The target is a type II toxin-antitoxin system VapC family toxin from Longimicrobium sp.

Target sequence: MATPEIAVADTHALLWWLSDQRHQLGRQAQAFFDQVDSARAVVCVSTMSLVEIDEAVTRRRISFPEPFPGFVRRLEATPSRYQLVSLTPEIVLHAHELFQIPERGDRLIAATAAALGYPLITRDPEIARVIGADHLW

Starting minibinder: NLEEFERLLREEFEEFLEWFIENGGGDDDDVAEMRQFLRIFIEFFKREIELRGRGGELDEEELMELALERFELALDEFEEFIRRKLQ

Predicted complex (target, then binder):
């Protein structure tokens, strides 16, 4: 089975890859991010994930090696690996159909994957159940 | 139009690649990585256009300008990577 060339990461998966906690990623997720590191795949990052990371840094729930604005600029400056995806009305409409996912951030990020037609990288078994075959872990 | 934009990206990529090879850049693996990036980038852009067209957020010309900017940044990244490798 071929590793996908494009996928949307949920916030936790992205943070685990960017930190020394890469062992938290599932086998397929690790293979995908290895391809991103070699410029053979692109990870999509929702602006909702940026909101969640900003909140986690501000509330000191995570330790972050650089100032948050610098992190955002770095993602913008590396399009061979990252593509930022803004929330749009179409994504919100997709999220409306994903009412089974109760947490707003999770729902909007999953909706981003659904709207783009790419798999979602997530460990959450409830999200995996809702999106089925479009899940990558 | 998307066909013309895709052709433009492919033409700019081939010009960059020709220049890159002539200036002592990359081996066959580096070239393969750059070609894979081009395919991924075009696929992502086409889906972004479809998504944004349904949402009505930006017109196609504005999205194409943004995509071209990002594409040129990616070419700069490849150049920097290979120049460091050659040092």
């Amino acid at each position: 089975m071929a590793t996908p060339e494009i996928a949307v990461a949920d916030t936790h998966a992205l943070l685990w890859w960017l930190s020394d906690q890469r062992h938290q990623l599932g086998r397929q997720a690790q293979a995908f991010f290895d391809q991103v590191d070699s410029a053979r795949a692109v990870v999509c990052v929702s602006t909702m994930s940026l909101v969640e990371i900003d909140e986690a840094v501000t509330r000191r729930r995570i330790s972050f090696p650089e100032p948050f604005p610098g992190f955002v600029r770095r993602l913008e400056a590396t399009p061979s690996r990252y593509q930022l995806v803004s929330l749009t009305p179409e994504i919100v409409l997709h999220a409306h159909e994903l009412f089974q996912i109760p947490e707003r951030g999770d729902r909007l990020i999953a909706a981003t994957a659904a709207a783009l037609g790419y798999p979602l990288i997530t460990r959450d078994p409830e999200i995996a159940r809702v999106i089925g075959a479009d899940h990558l872990w | 139009n998307l066909e013309e934009f895709e052709r433009l990206l492919r033409e700019e990529f081939e010009e960059f690649l020709e220049w890159f090879i002539e200036n002592g850049g990359g081996d066959d693996d580096d070239v393969a990585e750059m070609r894979q990036f081009l395919r991924i980038f075009i696929e992502f852009f086409k889906r972004e256009i479809e998504l944004r067209g349904r949402g009505g957020e930006l017109d196609e010309e504005e999205l194409m300008e943004l995509a071209l900017e990002r594409f040129e940044l990616a070419l700069d990244e490849f150049e920097e990577f290979i120049r460091r490798k050659l040092q």

All structures and outcomes here come from computed predictions, with no measured affinities behind them.

## Variant 1: R47I

Arg47, on the binder's second helix, hydrogen-bonds to the backbone of target Leu116 and rests against target Tyr118. With R47I in place, predicted binding falls. The variant has no reliable docked structure, so its contacts can't be read. Isoleucine is shorter and has no side-chain donor, which makes the lost hydrogen bond a likely cause.

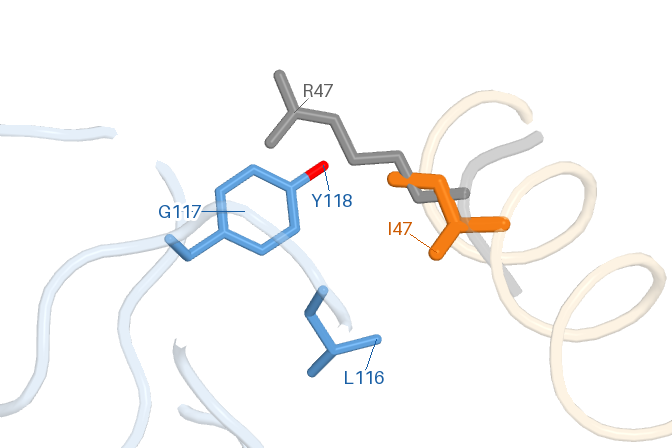
R47I beside target Leu116, Gly117 and Tyr118, with the old side chain in gray, the new one in orange and target residues in blue. Throughout, dashed lines are the polar contacts of just the one model drawn; the text follows the consensus of the predictions, so the two can differ.

## Variant 2: R47F

This swap puts an aromatic ring in place of the binder's Arg47, next to target Leu116 and Tyr118. For the R47F variant, we'd expect binding to be weaker than the parent sequence's. Its placement is again uncertain. Phenylalanine could in principle stack with the tyrosine, but that apparently can't replace a hydrogen bond to the target's backbone.

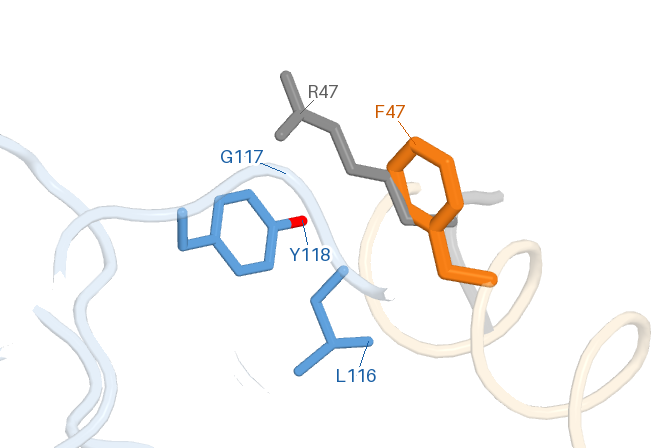
R47F with target Leu116, Gly117 and Tyr118.

## Variant 3: E57Q

Glu57 sits in a binder loop and only grazes target Thr88 and Pro89. Compared with the parent sequence, E57Q produces roughly equivalent predicted binding. Gln57 settles against Pro89, but neither that contact nor the removal of a negative charge seems to count for much at this edge. The swap isn't kept.

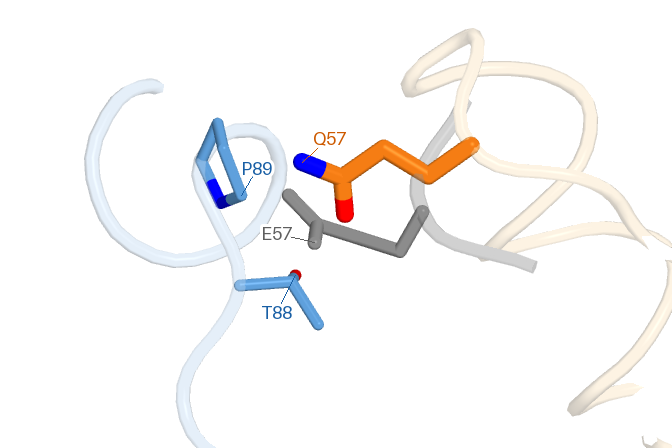
E57Q near target Thr88 and Pro89.

## Variant 4: Q36E

Gln36, on the binder's second helix, hydrogen-bonds to target Glu5 and to the backbone of target Arg40, and also leans on that arginine. Introduce Q36E and what you get is a decline in predicted binding, with no dependable binding geometry. Glutamate has nearly the same shape as glutamine, but it can't donate a hydrogen bond and it brings a negative charge up to Glu5. Those costs probably outweigh any attraction to Arg40.

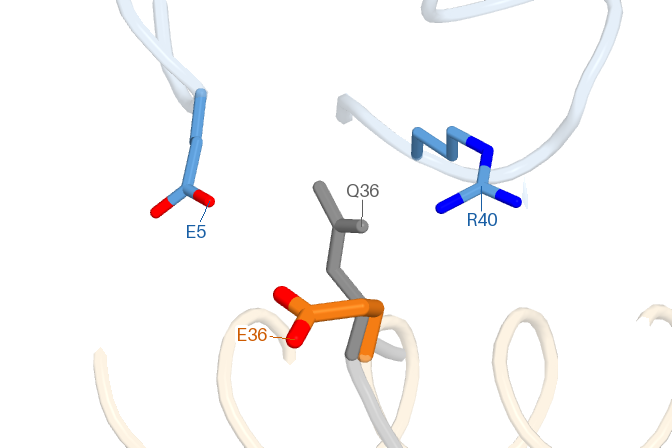
Q36E with target Glu5 and Arg40.

## Variant 5: E57R

Here the charge is reversed on the binder's Glu57, the loop residue that brushes target Thr88 and Pro89. With E57R in place, predicted binding stays about level. Arg57 makes no lasting contact with the target, although binder Arg47 picks up some packing against target Leu116. Negative, neutral and positive side chains all fare alike at 57, suggesting that little depends on it. The parent sequence is unchanged.

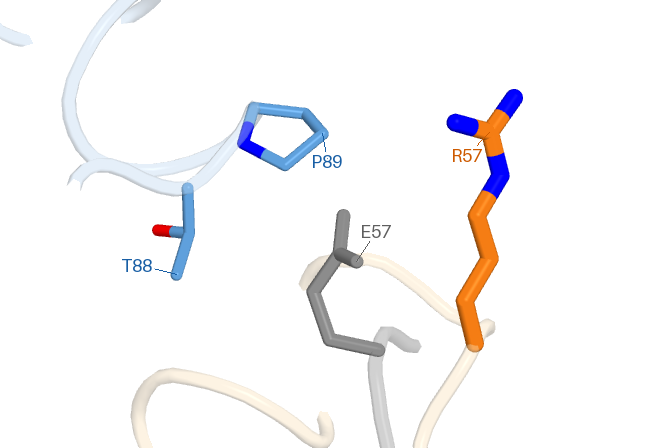
E57R near target Thr88 and Pro89.

## Variant 6: L51E

Leu51, toward the end of the binder's second helix, nestles against target Glu90, Ile91 and Ala115. For the L51E variant, we'd expect binding to be weaker than the parent sequence's. No trustworthy arrangement of the complex emerges. A carboxylate here would probably have to shed water against nonpolar side chains while also being repelled by Glu90.

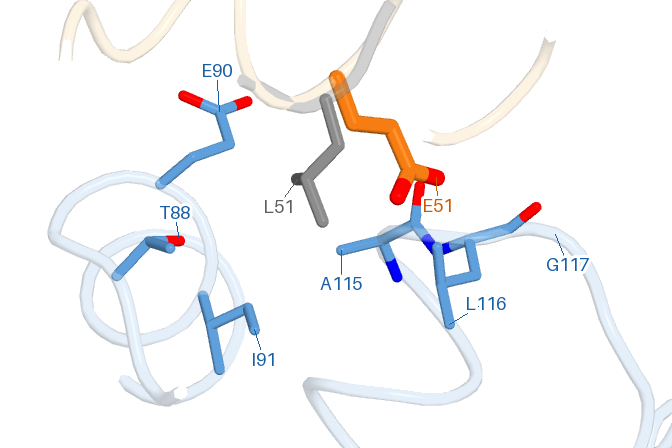
L51E laid onto the parent's pose, with target Glu90, Ile91, Ala115 and Leu116.

## Variant 7: R47L

Leucine, a good helix former, now replaces the binder's Arg47 and its contacts with target Tyr118 and the Leu116 backbone. Set against the parent sequence, R47L produces looser predicted binding, and the docking is unresolved. Isoleucine, phenylalanine and leucine differ in shape yet all lose ground, so the likely requirement is something they all lack: arginine's long reach and its charged, hydrogen-bonding tip.

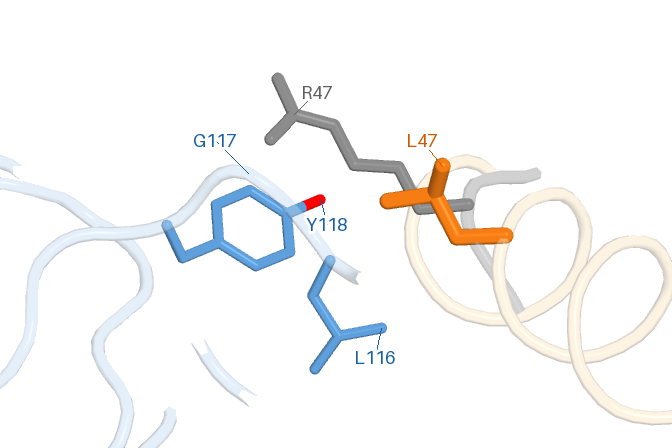
R47L beside target Leu116, Gly117 and Tyr118.

## Variant 8: F44Q

The binder's Phe44, midway along the second helix, lies against target Cys44, Gln83, Val85 and Tyr118. Introduce F44Q and the prediction is a decline in binding. The variant can't be placed on the target with any certainty. A flexible amide probably can't fill this partly nonpolar patch the way a flat, rigid ring does.

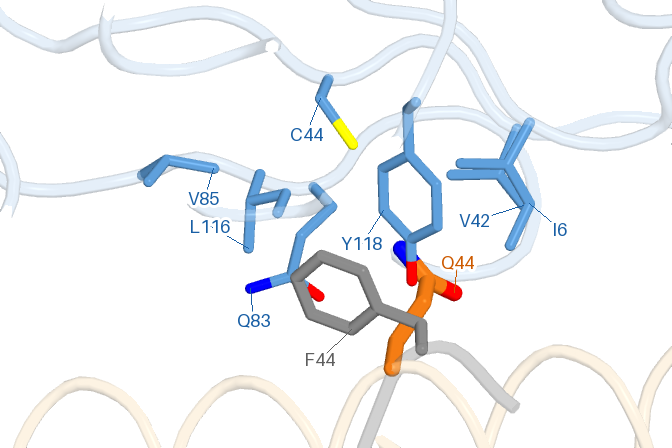
F44Q among target Ile6, Cys44, Gln83, Val85 and Tyr118.

## Variant 9: R54K

The binder's Arg54, at the end of the second helix, rests against target Glu90. With R54K in place, modelled binding holds roughly steady. Lys54 touches the same glutamate, so either long, positive side chain appears to serve. The parent sequence keeps its arginine.

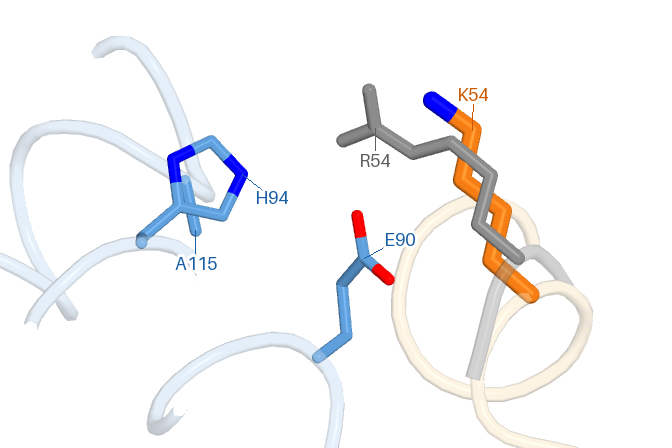
R54K with target Glu90, His94 and Ala115.

## Variant 10: R39A

Arg39, on the binder's second helix, forms a salt bridge with target Glu5. For the R39A variant, we'd expect weaker binding than the parent sequence gives, and the modelled complex is too uncertain to interpret. Alanine can't make the salt bridge. Binder Glu43 also lies near Glu5, so removing the arginine may leave two acids without a balancing charge.

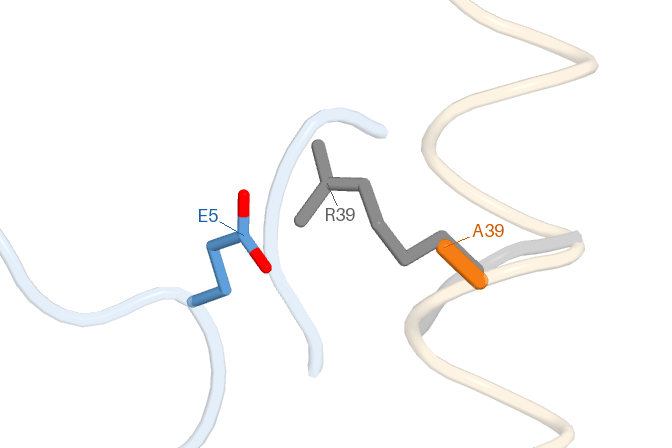
R39A opposite target Glu5.

## Variant 11: R70N

Arg70, on the binder's third helix, lies against target Pro79 and hydrogen-bonds to target Gln83. Compared with the parent sequence, R70N produces far tighter predicted binding, and this variant becomes the new parent.

Asn70 keeps the hydrogen bond to Gln83 and gives up the Pro79 contact. Meanwhile binder Phe41, on the second helix, gains contacts with target Val42, Ser80 and Gln83. A plausible reading is that the shorter side chain does the same polar job while letting the binder seat more closely, bringing an existing hydrophobic residue into play.

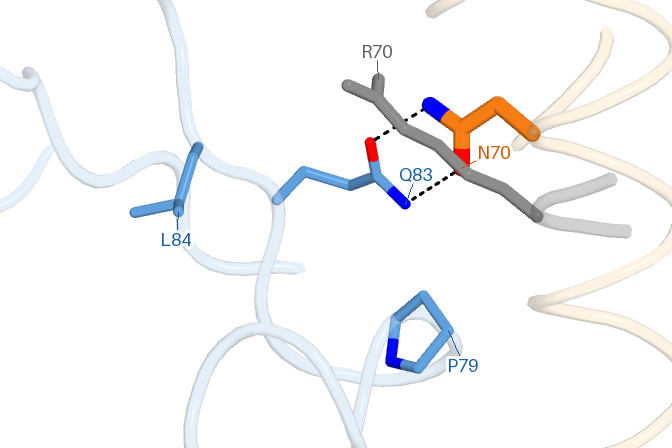
R70N with target Pro79, Gln83 and Leu84.

## Variant 12: E77D

In the current parent, Glu77 on the binder's third helix touches target Thr78 and Pro79, hydrogen-bonds to both the backbone and side chain of target Ser80, and forms a salt bridge with target Arg81. Introduce E77D and what you get is an improvement in predicted binding. It is carried forward alongside R70N.

Asp77 retains all those interactions and also fits snugly against Ser80. Elsewhere, binder Phe81 reaches target Asp37, binder Lys85 comes near the like-charged target Arg40, and binder Arg54 leaves target Glu90. Holding the same network with one less methylene may draw the helix closer and leave less side-chain motion to freeze on binding.

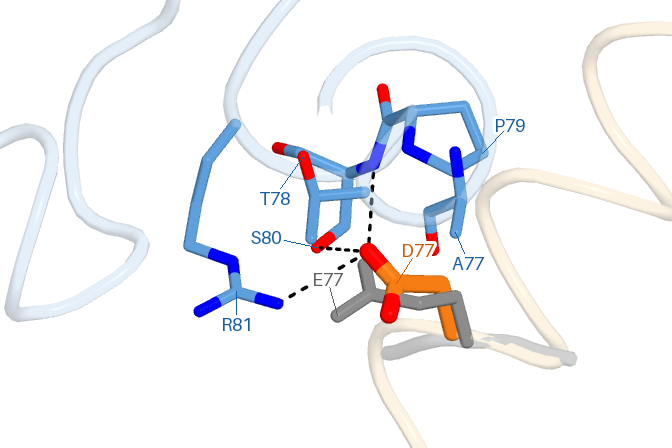
E77D beside target Thr78, Pro79, Ser80 and Arg81.

## Variant 13: A74N

Ala74 sits between the two retained swaps on the binder's third helix, against target Pro79. With A74N in place, predicted binding falls sharply, and no credible docked structure is found. There may simply be no room for a larger, polar side chain against the proline. Asparagine is also a poorer helix former than alanine, which could add to the cost.

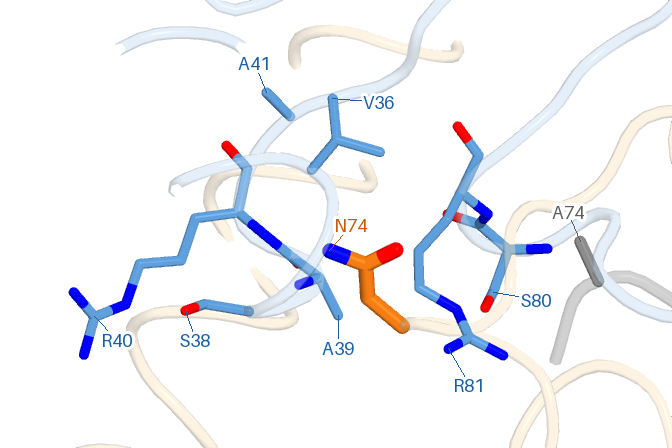
A74N laid onto the parent's pose, with target Ser38, Ala39, Arg40, Ser80 and Arg81.

## Variant 14: E43F

Glu43, on the binder's second helix, touches target Ile6 and sits close to the like-charged target Glu5. For the E43F variant, we'd expect binding to be much weaker than the parent sequence's. Its position on the target is poorly defined. Removing a repulsion and offering Ile6 a nonpolar partner sounds helpful, so the parent's contacts don't explain this result.

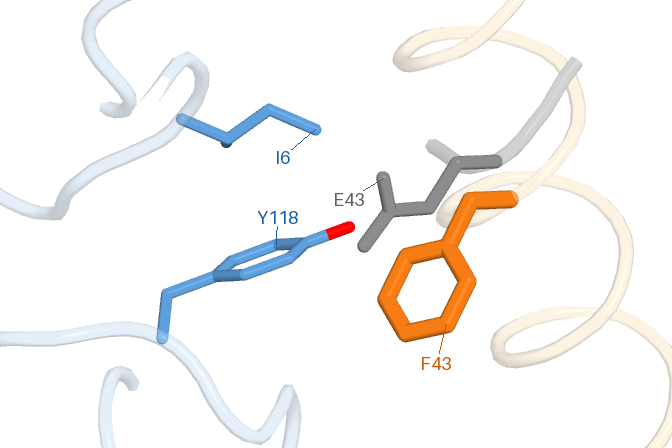
E43F laid onto the parent's pose, with target Ile6 and Tyr118.

## Variant 15: E43L

Leucine offers a smaller nonpolar replacement for the same binder glutamate, next to target Ile6 and Glu5. Relative to the parent sequence, E43L produces far looser predicted binding, again without a reliable placement. Ring bulk alone therefore seems unlikely to be the trouble. Glu43 might help position binder Arg39 and Arg47, each one helical turn away, or the site may need a polar group, but both ideas are guesses.

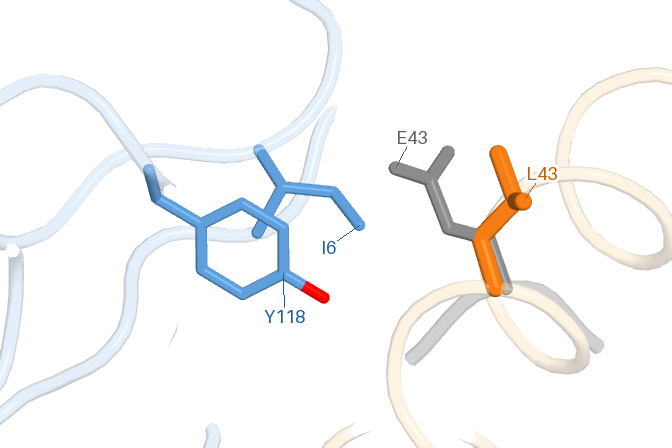
E43L laid onto the parent's pose, with target Ile6 and Tyr118.

## Variant 16: F44H

In the present parent, the binder's Phe44 contacts target Cys44 and Gln83. Introduce F44H and what you get is an improvement in computed binding, so this swap joins R70N and E77D.

His44 instead lies against target Ile6 and Tyr118, and hydrogen-bonds to the tyrosine. Binder Gln36 adds packing against target Glu5, while binder Ile40 and Glu43 lose touch with Ile6, and binder Phe81 with target Asp37. Since glutamine lost ground here, albeit in an earlier parent, polarity alone probably isn't the answer. Histidine's advantage may be that it combines a flat ring with a well-placed hydrogen bond.

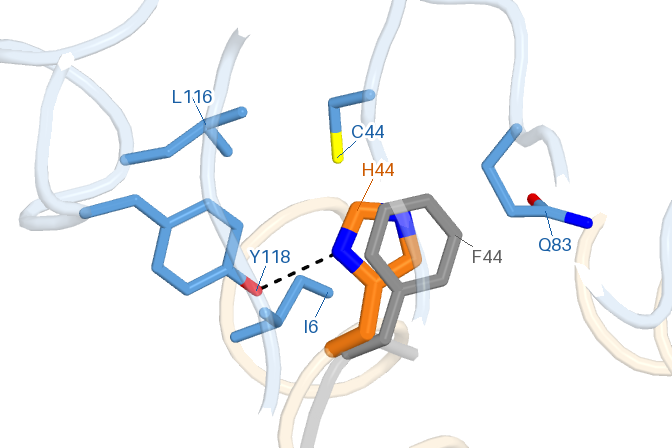
F44H among target Ile6, Cys44, Gln83, Leu116 and Tyr118.

## Variant 17: L51E

This repeats an earlier swap in the updated parent, where binder Leu51 rests on target Glu90, Ala115 and Leu116. With L51E in place, predicted binding drops steeply. The binder docks in a different arrangement, with Glu51 forming a salt bridge to target Arg81. That bridge belongs to the new pose and adds nothing to the original interface. As before, a negative charge seems ill suited to a largely nonpolar patch bordered by Glu90.

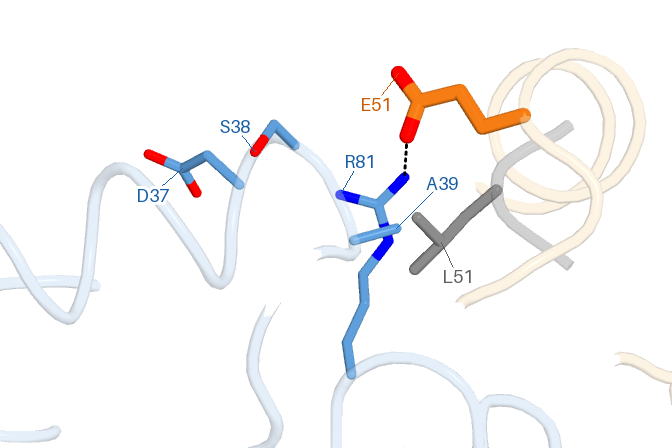
L51E with the parent binder laid onto the new pose, beside target Asp37, Ser38, Ala39 and Arg81.

## What the target wants from a binder

The best design overall carries F44H, R70N and E77D. It is predicted to bind far better than the starting minibinder, with a confidently modelled interface.

Final sequence: NLEEFERLLREEFEEFLEWFIENGGGDDDDVAEMRQFLRIFIEHFKREIELRGRGGELDEEELMELALENFELALDDFEEFIRRKLQ

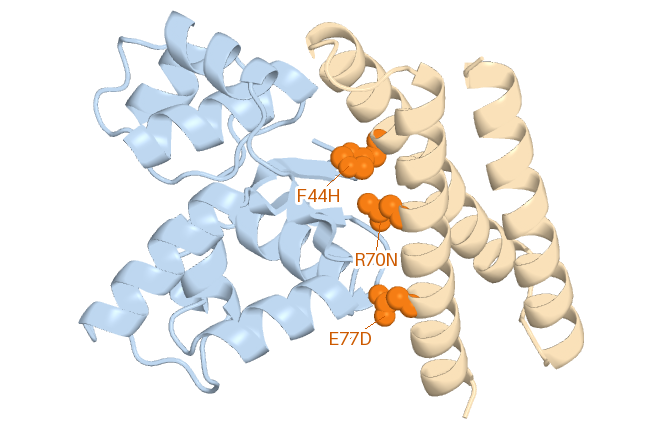
The whole final complex, with the target in pale blue, the binder in pale orange and the side chains that differ from the start as orange spheres.

Along the binder's second helix, the predictions favor a neutral hydrogen-bond donor at 36 and a positive charge at 39, both facing target Glu5. Position 44 does best with a ring, particularly a histidine that can bond to target Tyr118. Arginine at 47 reaches the backbone of target Leu116 and Gly117, and leucine at 51 covers the patch around target Ala115 and Leu116.

On the third helix, they favor short side chains: asparagine at 70 for target Gln83, alanine at 74 against target Pro79, and aspartate at 77 for target Ser80 and Arg81. The binder's Phe37, Ile40, Phe41, Phe78 and Phe81 supply further packing, and its Glu33 pairs with target Arg40, though none of these was varied. Position 54 accepts lysine as well as arginine, and 57 appears indifferent to charge.

The predictions argue against acids at binder positions 36 and 51, hydrophobic replacements at 43 and 47, alanine at 39, glutamine at 44 and asparagine at 74. Overall they favor compact side chains that keep or add specific hydrogen bonds, with the existing nonpolar contacts around them.